User: The target is a helix-turn-helix domain-containing protein from Streptomyces, and the design is a 94-residue minibinder. How does it sit?

Target sequence: MSVHLLFAAADLSPRQVTPLQKLALMKIADSADDQTRISTPTLQRIASWAGVSENQADEIVWELAESGLLAVDRHEDEVSYRVFPDGVPSLRHR

Starting design: SLRRLLERLLRLLRRYRDRSRRRYALRFFDLLISAVERLARELAAGELSREEFEELARRFGRAFRSFAEEMGDGGDEEFIAEFREYMSEMLAAA

Folding the sequences together gives this model.
């Protein structure tokens, strides 16, 4: 759980993210390890948190990844996220 | 001191959470309250430097103001004014 990553996500401006994108990123970041930046919420939990469908949550996650604010890692049937709300570049391609 | 400031912040956040009518605002305040509670525990355990606390407080202040504007609740000027007063006291205590 990382207060630093959560507050960094909360600090994002409206020009960088929509309200739903920010809320989803804040939830993912809240559960992240401060050192590794890794968070493993289910897509269902993200969707329920943001009050959207799982399909919409998947779109939000993809948009955040495209913006470089998180990286999605898939291993077998499990998904993990590394969060970069503080603008550390270059990990969206991995 | 810093613990007293955190307790005042928690009271402010809880009051506005209790007034929230939208899922987005409720979720935003829930995450911030949980994070500030964790921060208070770290401060009490001596695991949080004053410099780190002050940086987090400034980031939180910007995020909170930006969030209030995003909600489209420009009529909650009392909330914004109260939060500015809190931030002013926080910076003066530093």
């Amino acid at each position: 759980m990382s207060v630093h990553l959560l507050f960094a996500a909360a600090d994002l401006s409206p020009r960088q993210v929509t309200p739903l994108q920010k809320l989803a990123l804040m939830k993912i970041a809240d559960s992240a390890d401060d050192q590794t930046r890794i968070s493993t919420p289910t897509l269902q939990r993200i969707a329920s948190w943001a009050g959207v469908s799982e399909n919409q949550a998947d779109e939000i996650v993809w948009e955040l990844a495209e913006s470089g604010l998180l990286a999605v890692d898939r291993h077998e049937d499990e998904v993990s996220y590394r969060v970069f709300p503080d603008g550390v570049p270059s990990l969206r391609h991995r | 001191s810093l613990r007293r400031l955190l307790e005042r912040l928690l009271r402010l956040l809880r009051r506005y959470r209790d007034r929230s009518r939208r899922r987005y605002a409720l979720r935003f305040f829930d995450l911030l309250i949980s994070a500030v509670e964790r921060l208070a525990r770290e401060l009490a355990a001596g695991e949080l430097s004053r410099e780190e606390f002050e940086e987090l407080a400034r980031r939180f202040g910007r995020a909170f103001r930006s969030f209030a504007e995003e909600m489209g609740d420009g009529g909650d000027e009392e909330f914004i004014a109260e939060f500015r007063e809190y931030m002013s006291e926080m910076l003066a205590a530093a």

Expert: All structures and outcomes here are computed, not measured. The binder docks through its second and third helices. Its L31, A35, L56 and F60 cover a greasy patch that includes target V3, L6, F7 and M26, while its Y24 and R27 lie against target L23. Around the edges, salt bridges join binder R38 to target D30, binder R59 and R62 to target D11, and binder E70 to target K22.

User: Taking that as the parent sequence, what does E51R do in the first round?

Expert: The calculation is indifferent to it. This helix 3 position makes no lasting contact with the target as glutamate or arginine, which probably explains why reversing its charge matters so little.

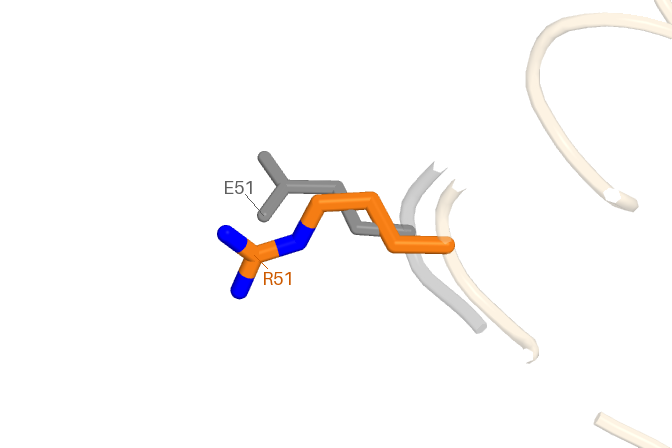
E51R, with no target residue near enough to draw; close-ups show old side chains in gray, new ones in orange and target residues in blue. Only one of the repeated predictions is pictured each time, with dashes for its possible hydrogen bonds; the discussion ignores those that don't recur across predictions.

User: What about R38T?

Expert: There is no predicted change. In helix 2, arginine touches target M1 and V3 and pairs with target D30. The shorter, uncharged threonine keeps only V3, so that salt bridge appears dispensable.

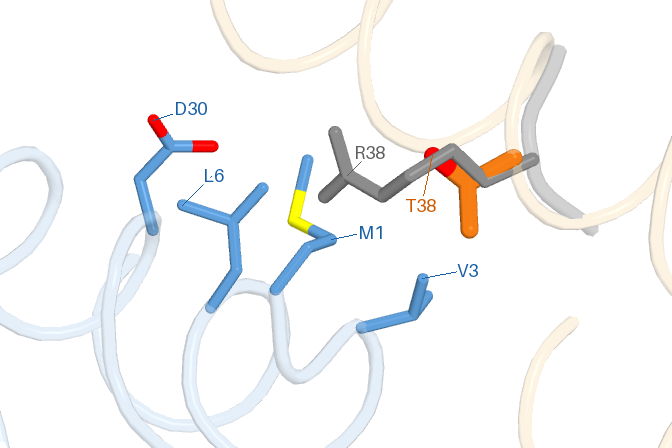
R38T beside target M1, V3, L6 and D30.

User: And F28V?

Expert: It comes out level with the parent sequence. Valine rests against target M26 just as phenylalanine does, suggesting that this helix 2 contact needs no aromatic ring.

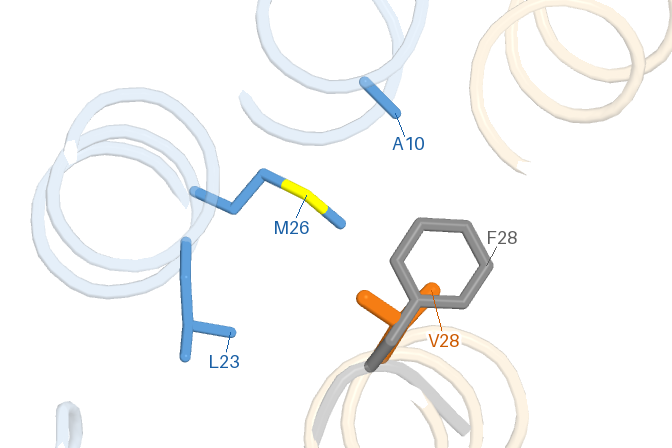
F28V with target A10, L23 and M26.

User: How do R23L and L31D fare together?

Expert: The pair is disfavored by the calculation, with no reliable placement of the binder. In the parent sequence, R23 hydrogen-bonds to the backbone of target S48, and L31 nestles among target L6, M26, D30 and W49. Aspartate there would put a negative charge in greasy surroundings beside another acid. That is a plausible cause, though neither substitution is tested alone.

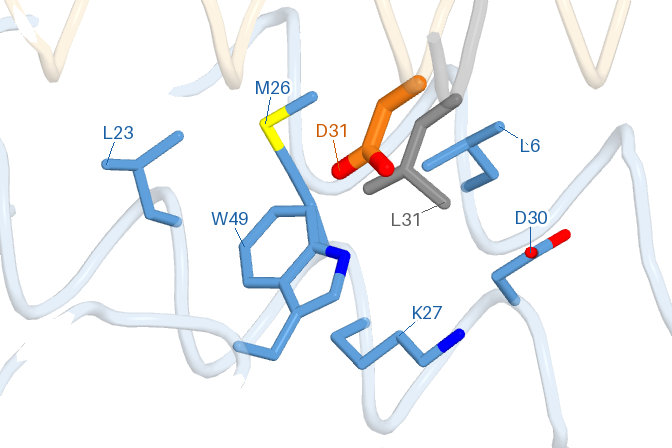
L31D amid target L6, L23, M26, K27, D30 and W49.

User: What happens with R23Q, F28A, L39A and F60L?

Expert: The predicted result is a draw, so the parent sequence stays. Binder Q23 lets go of target S48 and G51, and A39 of target V3, while A28 still meets target M26 and L60 still meets target F7. Elsewhere, binder E52 loses target H4, but L32 reaches target M26, and S66 and F67 reach target K22. These new contacts may offset the losses.

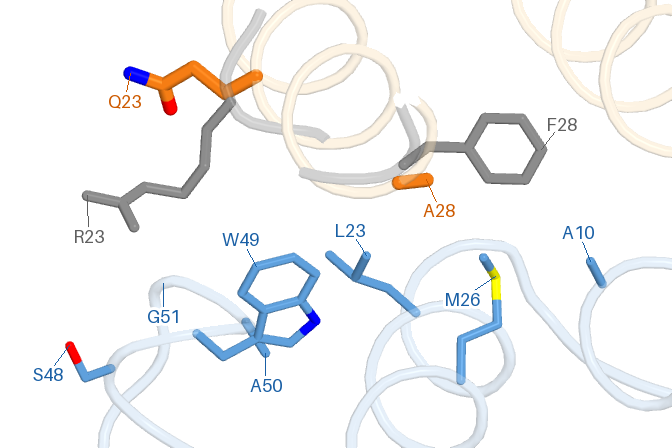
F28A and R23Q near target A10, L23, M26, S48, W49 and G51.

User: And A35H, E52Q, R59Q and F60Y?

Expert: They bring a predicted loss, and the docking becomes uncertain. Binder A35 sits against target V3 and F7, where histidine may be too bulky. Glutamine cannot keep binder R59's salt bridge to target D11. The other substitutions alter binder E52's hydrogen bond to target H4 and add a hydroxyl near target F7, so the blame cannot be assigned.

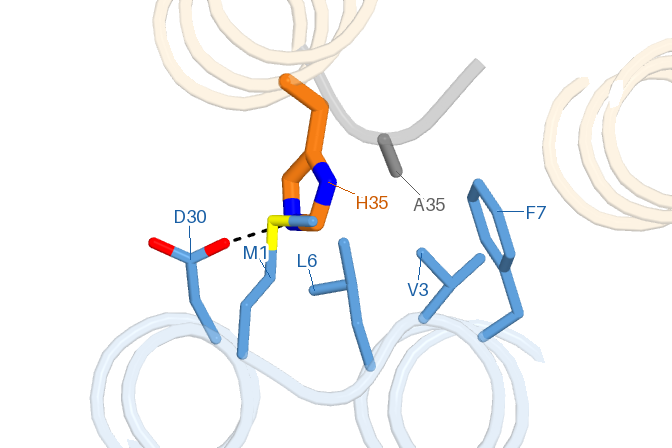
A35H with target M1, V3, L6, F7 and D30.

User: What does R38N do?

Expert: It is neutral in the calculation and is not kept. Asparagine retains target M1 and V3 without the salt bridge to target D30. As with threonine, the binder seems to manage without a positive charge here.

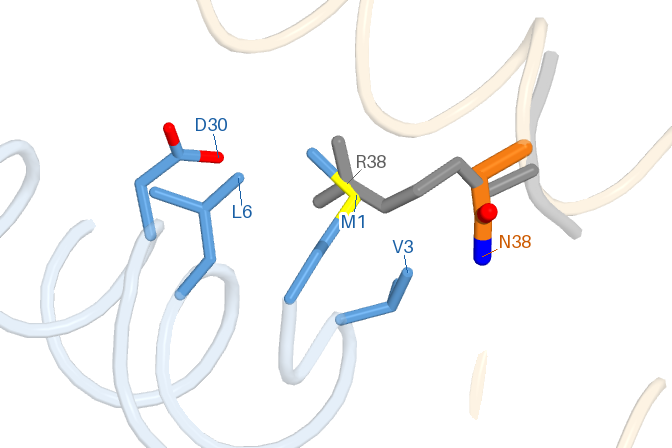
R38N beside target M1, V3, L6 and D30.

User: How about A63G?

Expert: This is a predicted gain, and it joins the parent sequence. Alanine in helix 3 touches target A10 and D11, whereas glycine makes a backbone hydrogen bond to D11. Binder S66 also bonds to the backbone of target L12, although some contacts with target V3, H4 and F7 fade. Glycine usually destabilizes a helix, but here dropping the methyl group may allow a closer approach.

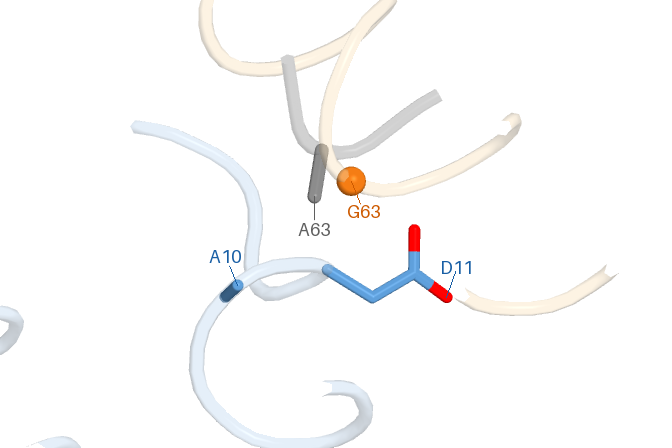
A63G opposite target A10 and D11.

User: What does Y24V do on that background?

Expert: The calculation disfavors it. Tyrosine in helix 2 lies against target P19 and L23, while valine only grazes target L20 and L23, and binder S66 loses its bond to target L12. Valine's short reach or its poor fit to a helix may be responsible.

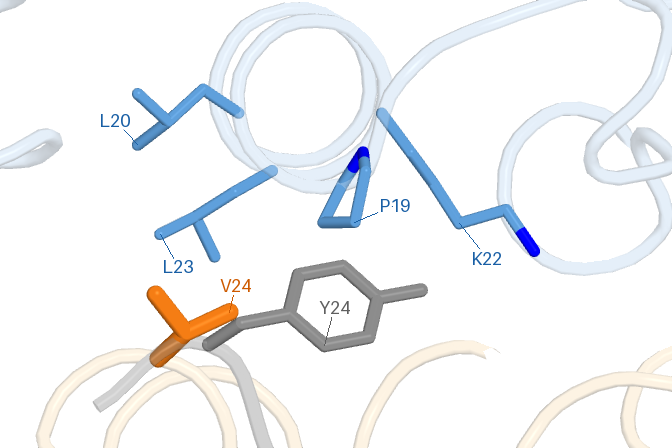
Y24V near target P19, L20, K22 and L23.

User: And E55R?

Expert: The prediction is essentially unchanged, so the parent sequence stands. Glutamate in helix 3 only brushes target H4, and arginine finds no stable partner. Binder R23 picks up a bond to the backbone of target S48, with no evident benefit.

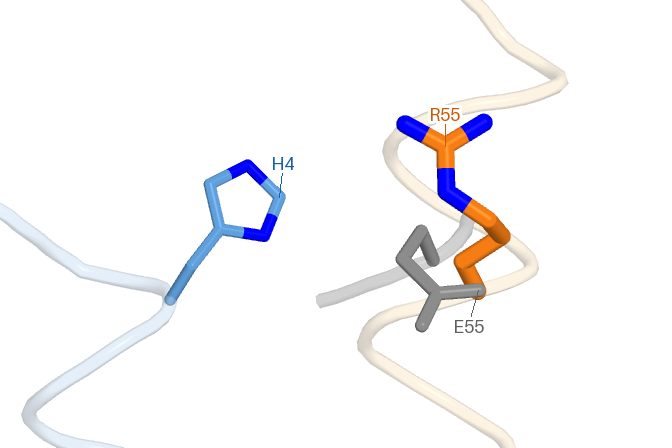
E55R beside target H4.

User: What comes of Y24L, L32M, A35G and S66Q?

Expert: The set is strongly favored by the calculation and is carried forward. Binder M32 trades leucine's contacts with target L6 and F7 for F7, A10 and M26. Binder Q66 replaces serine's bond to target L12 with hydrogen bonds to target K22 and the D11 backbone, and touches target P14. Flexible methionine and longer glutamine may span this surface better. Binder L24 only skims target P19, L20 and L23, and G35 skims target V3, L6 and F7. No single substitution can be credited, but tyrosine at 24 is evidently not essential.

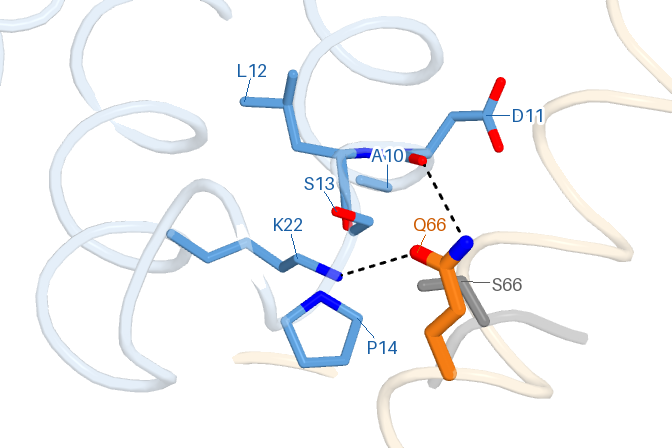
S66Q with target A10, D11, L12, S13, P14 and K22.

User: What about V36F?

Expert: It gives a large predicted loss. Both side chains make only glancing contact with target F7, so the local contacts explain little. Binder F67 gains target P19, but L56 loses target V3 and Q66 its bond to target D11. Perhaps the ring on helix 2 disturbs how the binder's own helices fit together.

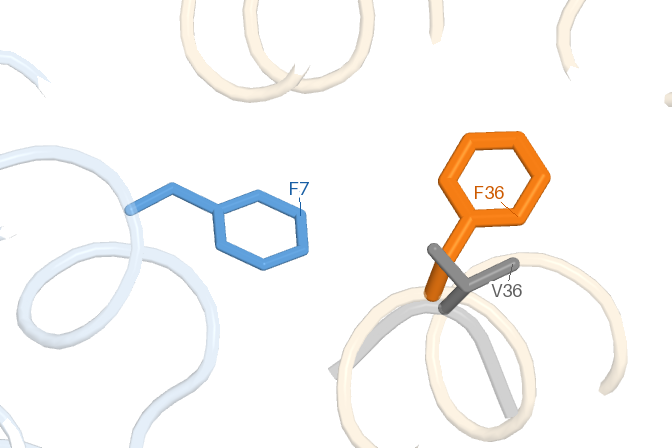
V36F next to target F7.

User: How do R27L and D76L fare?

Expert: The calculation favors them, and both enter the parent sequence. Binder L27 keeps arginine's contacts with target L23 and W49, nonpolar partners that should suit leucine, but gives up the hydrogen bond to the W49 backbone. Binder R23 now bonds to the backbone of target A50, S34 bonds to target D30, and F67 touches target P19, while Q66 loses its hydrogen bonds. Position 76, in helix 4, has no persistent target contact either way, though an indirect contribution remains possible.

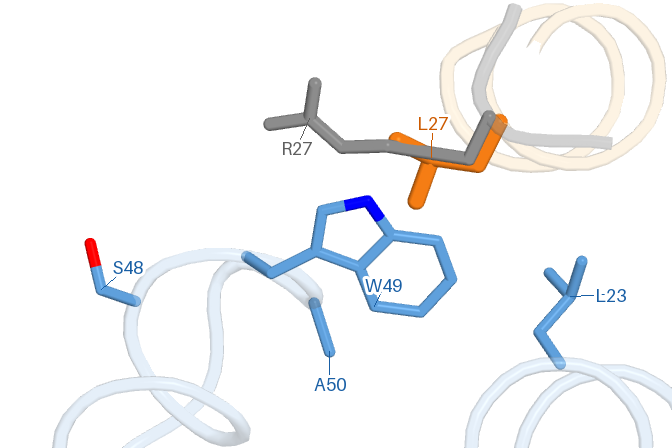
R27L with target L23, S48, W49 and A50.

User: And L24E, L31W, L56F and E70N?

Expert: These are heavily disfavored, leaving no trustworthy docked structure. In the parent sequence, L24 touches target L23, L31 fits among target M26, K27, D30 and W49, L56 covers target V3, H4 and F7, and E70 meets target P14 and P19. Larger rings could crowd the central sites, and glutamate is a poor partner for leucine, but these effects cannot be separated.

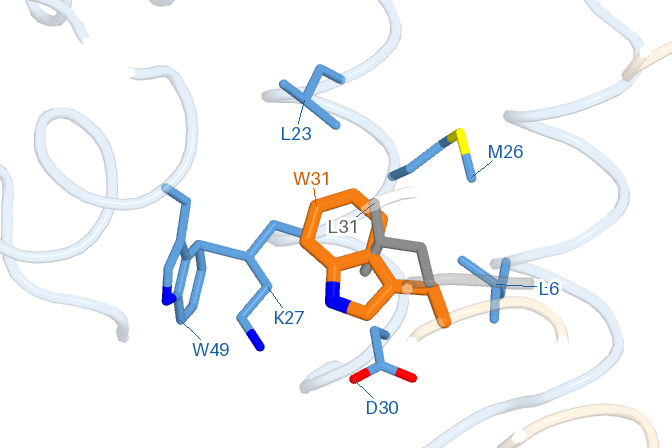
L31W amid target L6, L23, M26, K27, D30 and W49.

User: What of L31I, M32V, R59W and G63T?

Expert: The predicted loss is severe, and the binder finds no dependable position. Isoleucine and valine branch near the backbone, which may spoil the fit of binder L31 and M32 around target M26. Tryptophan removes binder R59's salt bridge to target D11, and threonine adds bulk where binder G63 skirts target A10 and D11. Any of these could contribute.

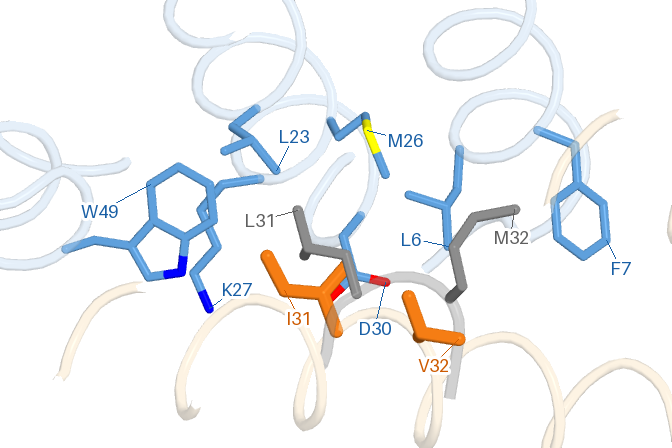
L31I and M32V with target L6, F7, L23, M26, K27, D30 and W49.

User: How about G35Y with R62K?

Expert: The calculation strongly disfavors the pair and cannot place the binder with confidence. Lysine could in principle keep binder R62's salt bridge to target D11. Tyrosine is the likelier problem, since it puts a large ring where binder G35 passes target V3, L6 and F7, though that remains an inference.

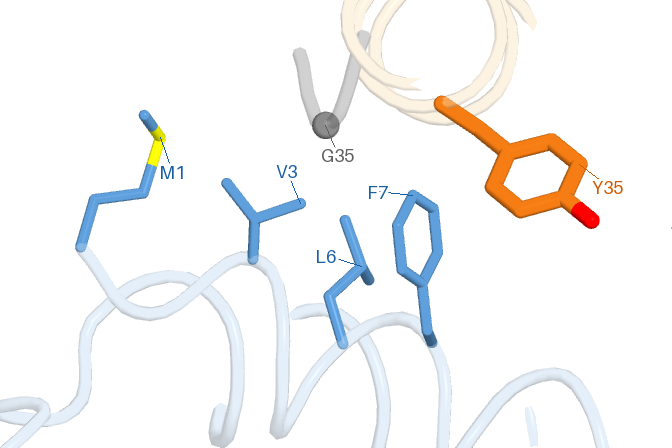
G35Y facing target M1, V3, L6 and F7.

User: And R23A, L31W, G35I and R38T?

Expert: This is another large predicted loss, with the docking unresolved. Alanine cannot make binder R23's side-chain bonds to the backbone of target W49 and A50, and threonine shortens binder R38 beside target M1 and V3. Earlier rounds tolerate R23Q and R38T, so suspicion falls more on the added bulk at binder 31 and 35, around target L6, F7 and M26.

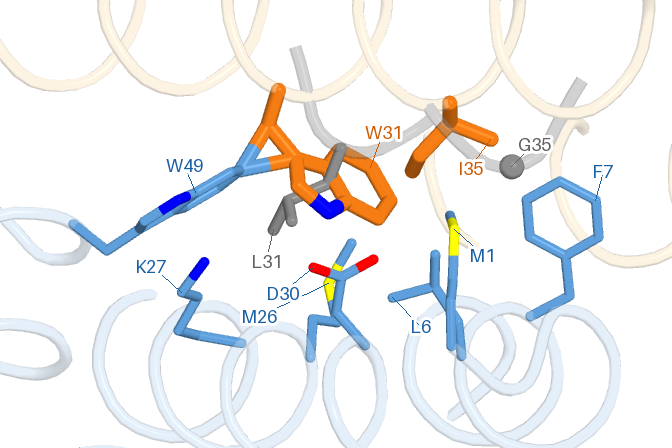
L31W and G35I with target M1, L6, F7, M26, K27, D30 and W49.

User: Which design comes out best, and what does this target want?

Expert: The best carries Y24L, R27L, L32M, A35G, A63G, S66Q and D76L. It is strongly favored over the start, and its interface is predicted with confidence.

Final design: SLRRLLERLLRLLRRYRDRSRRRLALLFFDLMISGVERLARELAAGELSREEFEELARRFGRGFRQFAEEMGDGGLEEFIAEFREYMSEMLAAA

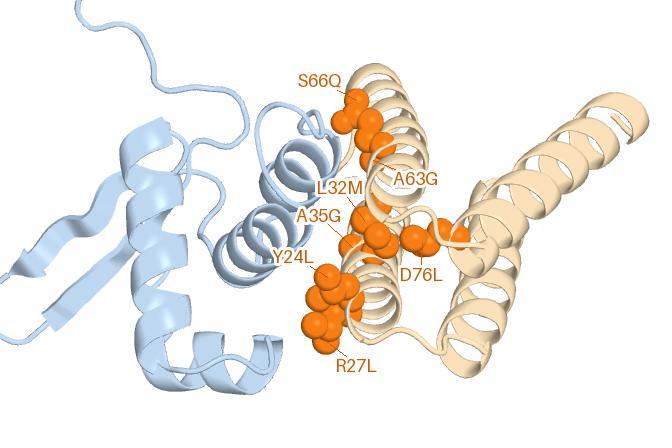
The whole final complex, with the target pale blue, the binder pale orange and side chains that differ from the start as orange spheres.

The predictions favor a closely fitted nonpolar face: binder L27 and L31 against target W49, F28 and M32 against target M26, L56 and F60 against target F7, and L24 and F67 against target L23. Binder R59 and R62 supply positive charge for target D11, while Q66 and E70 cover target P14.

They also favor very little side chain at binder 63, where glycine helps on its own, and probably at 35. Positions 38, 51 and 55 accept the polar replacements tried, and 28 and 60 tolerate smaller nonpolar residues, the latter in combination.

The calculation argues against valine at binder 24 and phenylalanine at 36. Replacing L31 or adding bulk at 35 or 63 also looks best avoided, although that evidence comes only from combined substitutions.